# Mutating a minibinder against a GGDEF domain protein

The target is a diguanylate cyclase (GGDEF) domain-containing protein from Deinococcus reticulitermitis.

Target sequence: MAQVLAGTSRARPRLLIMMDVHRFKTYNDIFGHATGDDVLRGLGRVLRRVLGGEGAYRLGGDEFALLPPTGTRPAHIAAHLEREVRAEAWPPGIGPVRLQAGAVLSTPGLSPHQWLRQADARLYRAKHARQGEDRWDVEFGRGDLGEPDAADEGAGDSGPP

Starting binder sequence: MKKTVKLDEDGLPLNTEWEDGDYKYVVLDAEPLDDDYAFAFAAVYDKNGELINEKILYAKIEKQ

Predicted starting complex, target first:
């Protein structure tokens, strides 16, 4: 992943998506860790179908990074992911999982570390946003060379538009 | 606030805007999911007209 991110820092803008499974800890707590592992395997299958076996990276736990091809339309990949989530055979008692995501378009000169930190910050904001629809919410941003994150965090409810 | 989007026959957004508090949302692109819902890519402007964010939203398709 780091090598791929480095290769795109001076190319055309590319989308980095950080995502996790909404309330993943709850699956482990209610259904046990074996079920949680099955949920993550299911998500892995979904991501392989959407990205074709390249561009999805598991970062640990239920967190994933997606690096779709250059030119991917954000609305298109969101719809594709949702269709595949709905089509996946989830464990008994588990409906189609819900995903939360933060996405950042690269800019010239943006380092891989800055890119990842900014996408993670957007994921954090998405997790704390209070949207009317709860199937899929994504915080999107453009890479910022001068101010990577934190100071603008949407900690307050009035922060995130 | 109920998010809705208008789409033309080709699935392209038709001049869809709304306000939520002091913020204005403008749909730049959309992808239908089914007959009733789409994912919308929306720009968010503050009350001074400055672009402050861009979001993917799950929106109901407004029937004409």
């Amino acid at each position: 992943m780091a090598q791929v991110l480095a290769g795109t820092s001076r190319a055309r803008p590319r989308l980095l998506i950080m995502m996790d499974v909404h309330r993943f800890k709850t699956y482990n707590d209610i259904f046990g860790h074996a079920t949680g592992d099955d949920v993550l395997r299911g998500l892995g299958r979904v991501l392989r179908r959407v990205l074709g076996g390249e561009g999805a990276y598991r970062l640990g736990g239920d967190e994933f990074a997606l690096l779709p091809p250059t030119g991917t339309r954000p609305a298109h990949i969101a719809a594709h992911l949702e269709r595949e989530v709905r089509a996946e055979a989830w464990p008994p008692g588990i409906g189609p999982v819900r995903l939360q995501a933060g996405a950042v378009l690269s800019t010239p000169g943006l380092s891989p570390h800055q890119w990842l930190r900014q996408a993670d910050a957007r994921l954090y904001r998405a997790k704390h946003a209070r949207q009317g629809e709860d199937r899929w919410d994504v915080e999107f941003g453009r890479g910022d060379l001068g101010e990577p994150d934190a100071a603008d965090e949407g900690a307050g409810d009035s922060g995130p538009p | 606030m109920k998010k809705t989007v208008k789409l033309d026959e080709d699935g392209l957004p038709l001049n869809t805007e709304w306000e939520d508090g002091d913020y204005k949302y403008v749909v730049l692109d959309a992808e239908p999911l089914d007959d009733d819902y789409a994912f919308a890519f929306a720009a968010v402007y503050d009350k001074n007209g400055e672009l402050i964010n861009e979001k993917i939203l799950y929106a109901k398709i407004e029937k004409q």

Every structure here, and every verdict on whether a mutation helps binding, is computed rather than measured.

## Aspartate in place of Glu31, arginine in place of Ile56

This binder mutant is far inferior by the score, so the starting design stays. Originally, Glu31 forms a salt bridge with target Arg73, and Ile56 packs against target Pro74, Ala78 and Val138. The mutant cannot be placed reliably. Charge in that nonpolar patch is a plausible cause, though either mutation could be responsible.

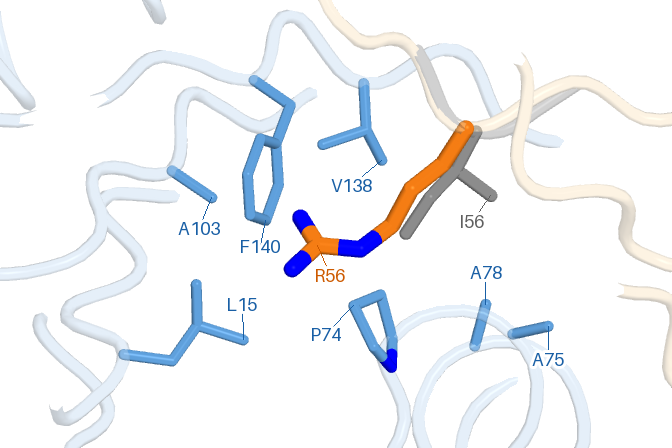
Arginine (orange) in place of Ile56 (gray), overlaid on the earlier pose, near target Pro74, Ala78, Val138 and Phe140 (blue). Only one of the repeated predictions is pictured each time, with dashes for its possible hydrogen bonds; the description keeps to bonds found in a majority of the models.

## Leucine in place of Pro13

The predicted effect is positive, and this becomes the best design so far. Neither side chain in this binder loop steadily touches the target, so the benefit is presumably indirect. Elsewhere, binder Leu57 and Tyr58 gain contact with target Asp137, while hydrogen bonds to target Glu139 and Phe140 disappear.

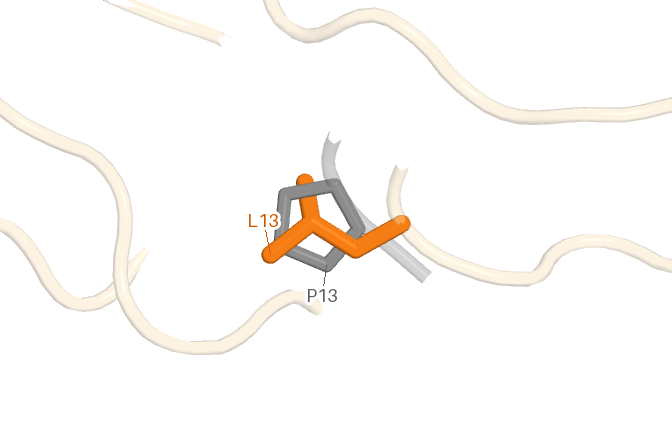
Leucine in place of Pro13, with no target residue close enough to draw.

## Valine in place of Leu33, arginine in place of Asn53

The mutant is superior by the score, and both mutations are kept. Valine retains leucine's packing on target Ala79 and Glu82 but gives up Arg83 and Arg86. Where asparagine only grazed the target, arginine forms a salt bridge with target Glu139, although it lies near the like charges of target Arg122 and Arg125. Neither mutation can be credited alone.

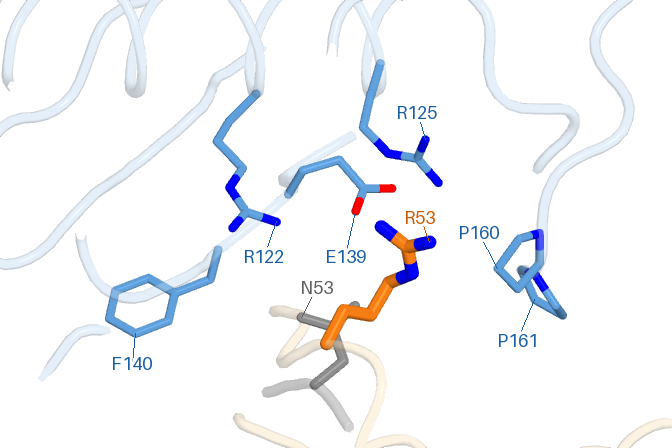
Arginine in place of Asn53, with target Arg122, Arg125, Glu139 and Pro160.

## Tryptophan in place of Tyr58

The predicted effect is about neutral, and tyrosine stays. Tryptophan still packs on target Arg135 but loses the hydrogen bond to target Arg86 and contact with Asp134. An aromatic ring may be enough here.

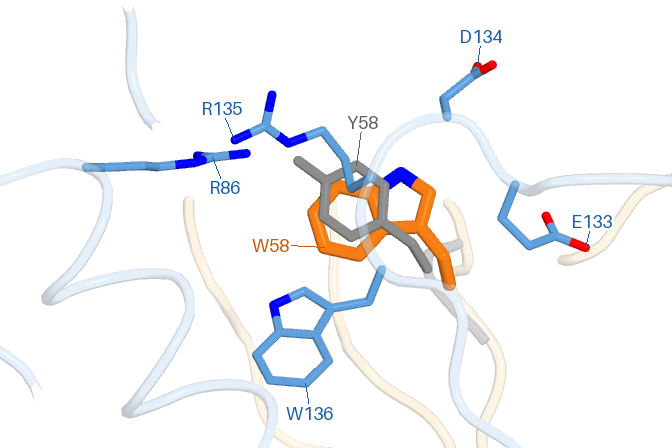
Tryptophan in place of Tyr58, with target Arg86, Asp134 and Arg135.

## Serine in place of Arg53, glutamate in place of Tyr58

This pair is inferior by the score and is dropped. Serine makes no steady contact, forfeiting the salt bridge to target Glu139. Glutamate hydrogen-bonds to the backbone of target Arg135, but loses target Arg86 and brings negative charge beside Asp134. Either mutation could be costly.

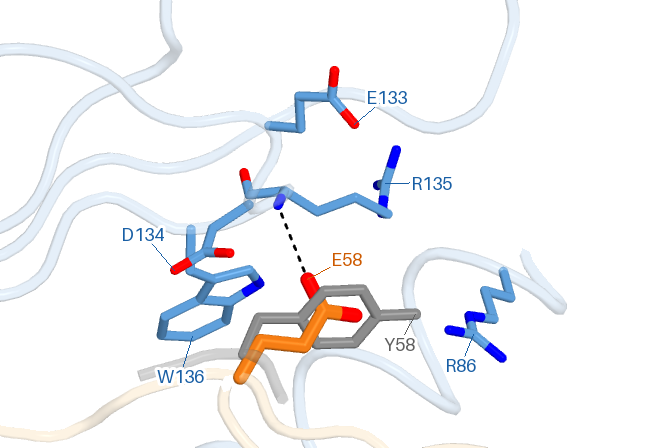
Glutamate in place of Tyr58, with target Arg86, Asp134 and Arg135.

## Glutamate in place of Ala30

The predicted effect is strongly negative, so alanine remains. Both residues, on the binder's second strand, merely brush target Arg73 and Ala75. Binder Tyr58 loses its packing on target Asp134, but the contacts do not explain so large a drop.

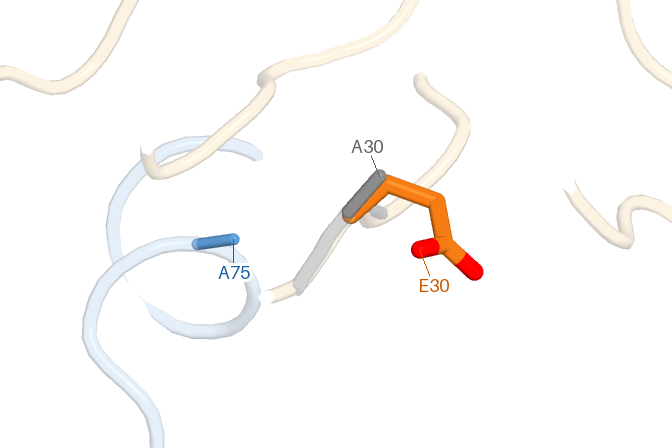
Glutamate in place of Ala30, beside target Ala75.

## Tryptophan in place of Val33, tyrosine in place of Asp34

By the score this mutant is far inferior, and it is discarded. Valine packed on target Ala79 and Glu82, and aspartate paired with target Arg86; now no dependable pose emerges. Bulky rings may crowd this target helix, and tyrosine cannot supply the lost charge.

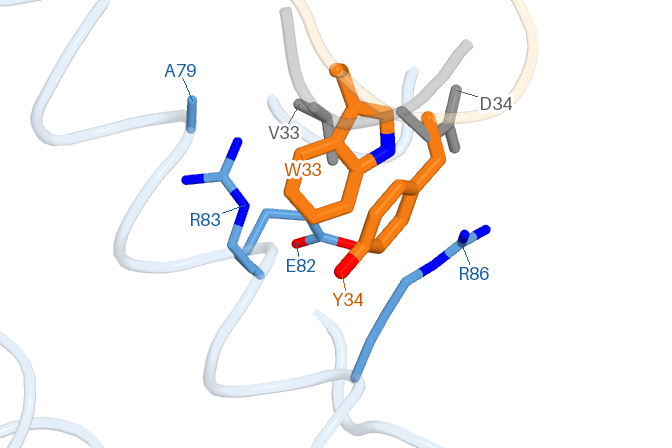
Tryptophan and tyrosine in place of Val33 and Asp34, with target Ala79, Glu82, Arg83 and Arg86.

## Alanine in place of Glu31

The predicted effect is positive, making this the best design so far. Alanine gives up the salt bridge to target Arg73 and packing on Ala75 and Ala79, keeping only His76. Binder Asp29 gains a hydrogen bond to that histidine. A methyl group may let the strand settle better against the helix.

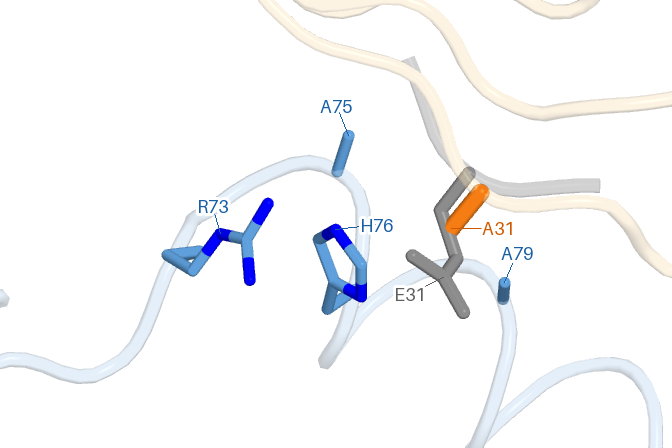
Alanine in place of Glu31, with target Arg73, Ala75, His76 and Ala79.

## Leucine in place of Val33, aspartate in place of Arg53

The mutant proves far inferior by the score, and neither mutation is kept. Leucine adds packing on target Arg83, aspartate turns a like-charge encounter with target Arg122 into a salt bridge, and binder Lys55 pairs with target Glu139. These apparent gains leave the result unexplained.

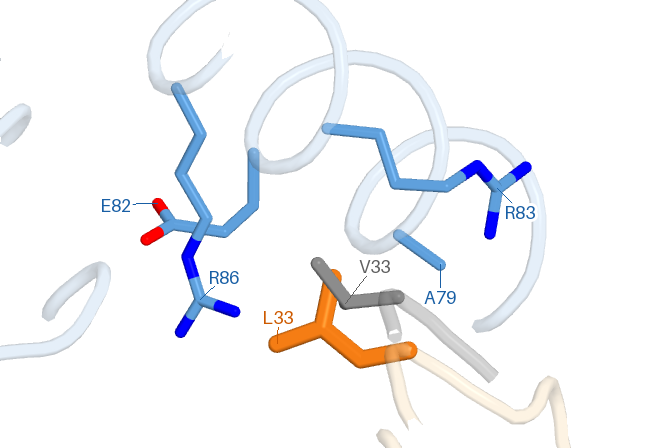
Leucine in place of Val33, with target Ala79, Glu82, Arg83 and Arg86.

## Glycine in place of Ile52, aspartate in place of Glu54

The predicted effect is negative, and the best design so far stands. Glycine loses isoleucine's packing on target Pro160. Aspartate keeps the salt bridge to target Arg142 but no longer packs on Phe140. Lost packing, or glycine loosening the binder's fourth strand, could be responsible.

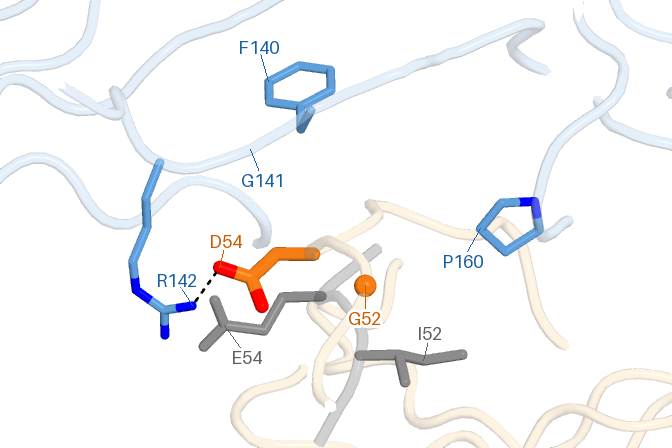
Glycine and aspartate in place of Ile52 and Glu54, with target Phe140, Arg142 and Pro160.

## Proline in place of Asp34, asparagine in place of Lys55

Inferior by the score, this mutant is set aside. Proline only packs on target Arg86, and binder Asp35 takes over the salt bridge. Asparagine trades lysine's packing on target Pro161 for a hydrogen bond to the backbone of target Phe140. The substitute contacts apparently do not compensate.

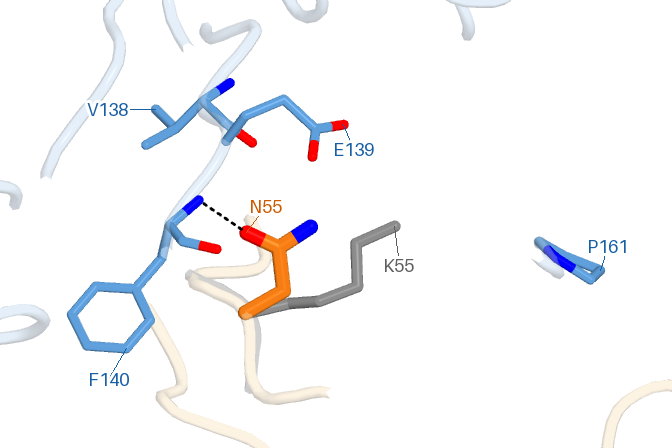
Asparagine in place of Lys55, with target Glu139, Phe140 and Pro161.

## Glutamate in place of Asp29, valine in place of Ala30

The predicted effect is strongly negative, so both are dropped. Glutamate keeps the salt bridge to target Arg73 and adds packing, but loses the hydrogen bond to His76. Valine, like alanine, hardly meets the target. Binder Lys3 and Lys55 also lose contacts, suggesting that the added bulk shifts the binder.

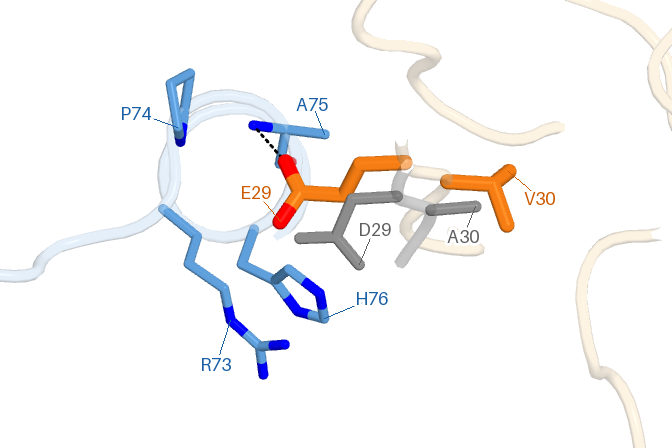
Glutamate and valine in place of Asp29 and Ala30, with target Arg73, Ala75 and His76.

## Isoleucine in place of Phe39

The mutant is inferior by the score, and phenylalanine stays on the binder's third strand. Isoleucine still covers target Ala75, Ala78 and Ala79, but misses Glu82 and Trp136. The longer, flat ring probably fills this surface better.

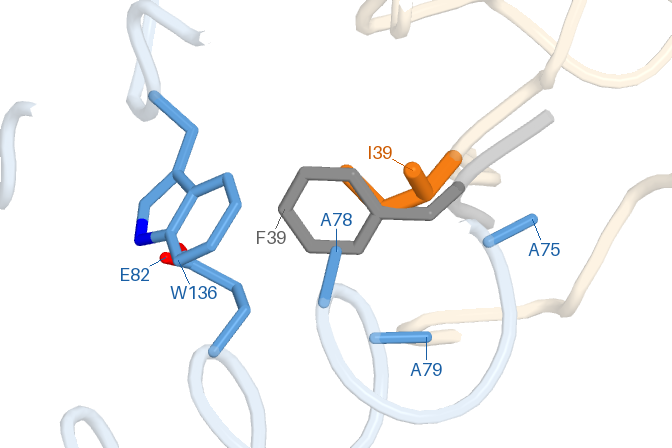
Isoleucine in place of Phe39, with target Ala75, Ala78, Ala79, Glu82 and Trp136.

## Glycine in place of Ala31, lysine in place of Phe41

Here the predicted effect is strongly negative, and neither mutation survives. Alanine rested on target His76 and phenylalanine on target Pro74 and Phe140; the mutant has no trustworthy pose. Glycine may weaken the strand, while lysine would bring charge to a nonpolar contact.

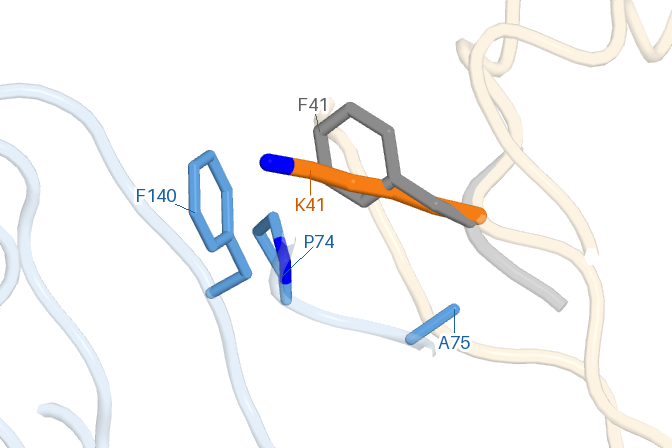
Lysine in place of Phe41, overlaid on the earlier pose, with target Pro74, Ala75 and Phe140.

## Leucine in place of Tyr25, isoleucine in place of Ala31

This mutant ranks far inferior by the score and is not kept. Leucine scarcely reaches target Pro161, where tyrosine packed. Isoleucine adds contact with target Ala75 and Ala79, but binder Asp29 loses its hydrogen bond to target His76. This fits a preference for alanine at 31, though the leucine may also contribute.

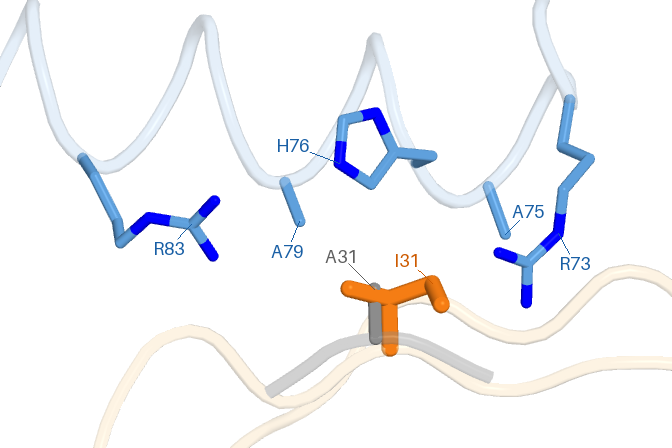
Isoleucine in place of Ala31, with target Ala75, His76 and Ala79.

## Arginine in place of Lys3, valine in place of Ala42

The predicted effect is positive, and both mutations join the best design so far. The salt bridge from binder position 3 moves from target Asp134 to Asp137, while position 42 makes no steady target contact either way. Binder Ile56 and Tyr58 gain backbone hydrogen bonds with target Val138 and Asp137, although binder Phe41 leaves target Pro74. Better strand pairing may explain the gain, but which mutation causes it is unclear.

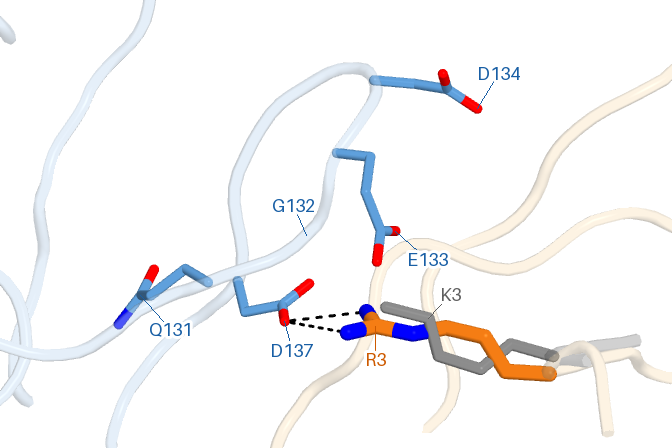
Arginine in place of Lys3, with target Asp134 and Asp137.

## Glycine in place of Ala30, glutamate in place of Phe41

By the score the mutant is inferior, so both are dropped. Glycine keeps the backbone hydrogen bond to target His76, and glutamate still touches target Phe140. The contacts reveal little, but a carboxylate probably suits that ring less well than phenylalanine does.

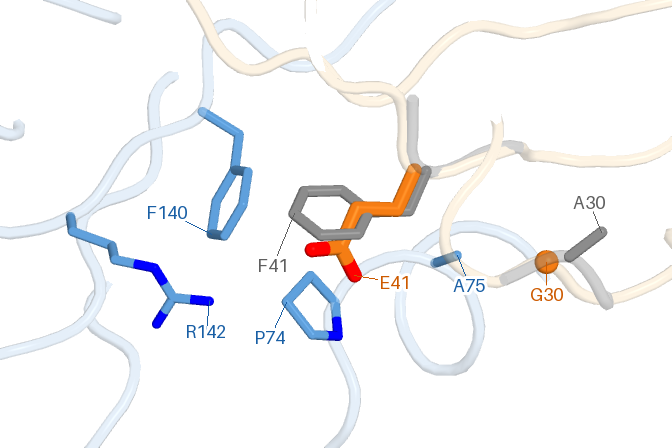
Glycine and glutamate in place of Ala30 and Phe41, with target Pro74, Ala75, Phe140 and Arg142.

## What the predictions favor

The best design overall carries Arg3, Leu13, Ala31, Val33, Val42 and Arg53. It is far superior to the start by the score, with a confidently predicted interface.

Final binder sequence: MKRTVKLDEDGLLLNTEWEDGDYKYVVLDAAPVDDDYAFAFVAVYDKNGELIREKILYAKIEKQ

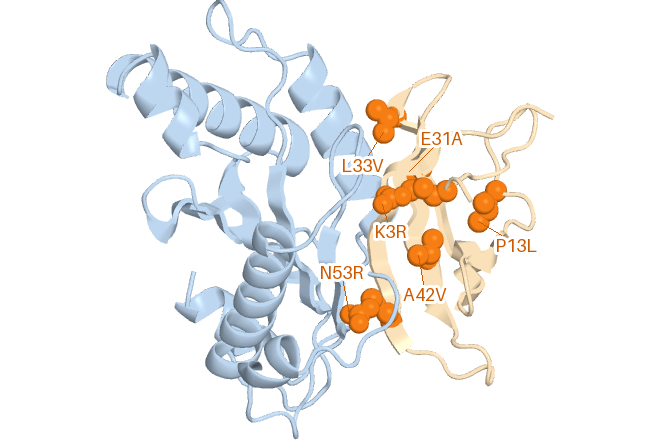
The final complex, with the target pale blue, the binder pale orange and the mutated side chains as orange spheres.

The predictions favor a nonpolar center: binder Phe39 across the target helix and Trp136, Phe41 on target Phe140, and Ile56 against target Pro74, Val138 and Phe140. Beside the helix, they favor compact side chains, with alanine at binder positions 30 and 31 and valine at 33.

Around this center, binder Asp29, Asp34 and Glu54 pair with target Arg73, Arg86 and Arg142, and binder Arg3 and Lys55 with target Asp137 and Glu139. The binder's fourth strand bonds to the target backbone at Val138, and either tyrosine or tryptophan serves at 58. Binder Arg53 is retained despite nearby target arginines, for reasons the final contacts do not reveal.

The clearest things to avoid are glutamate at binder position 30 and isoleucine at 39. Charge at 41 or 56 and bulk at 31 or 33 also look unfavorable, though that evidence comes largely from paired mutations. Extra contacts alone do not ensure better predicted binding.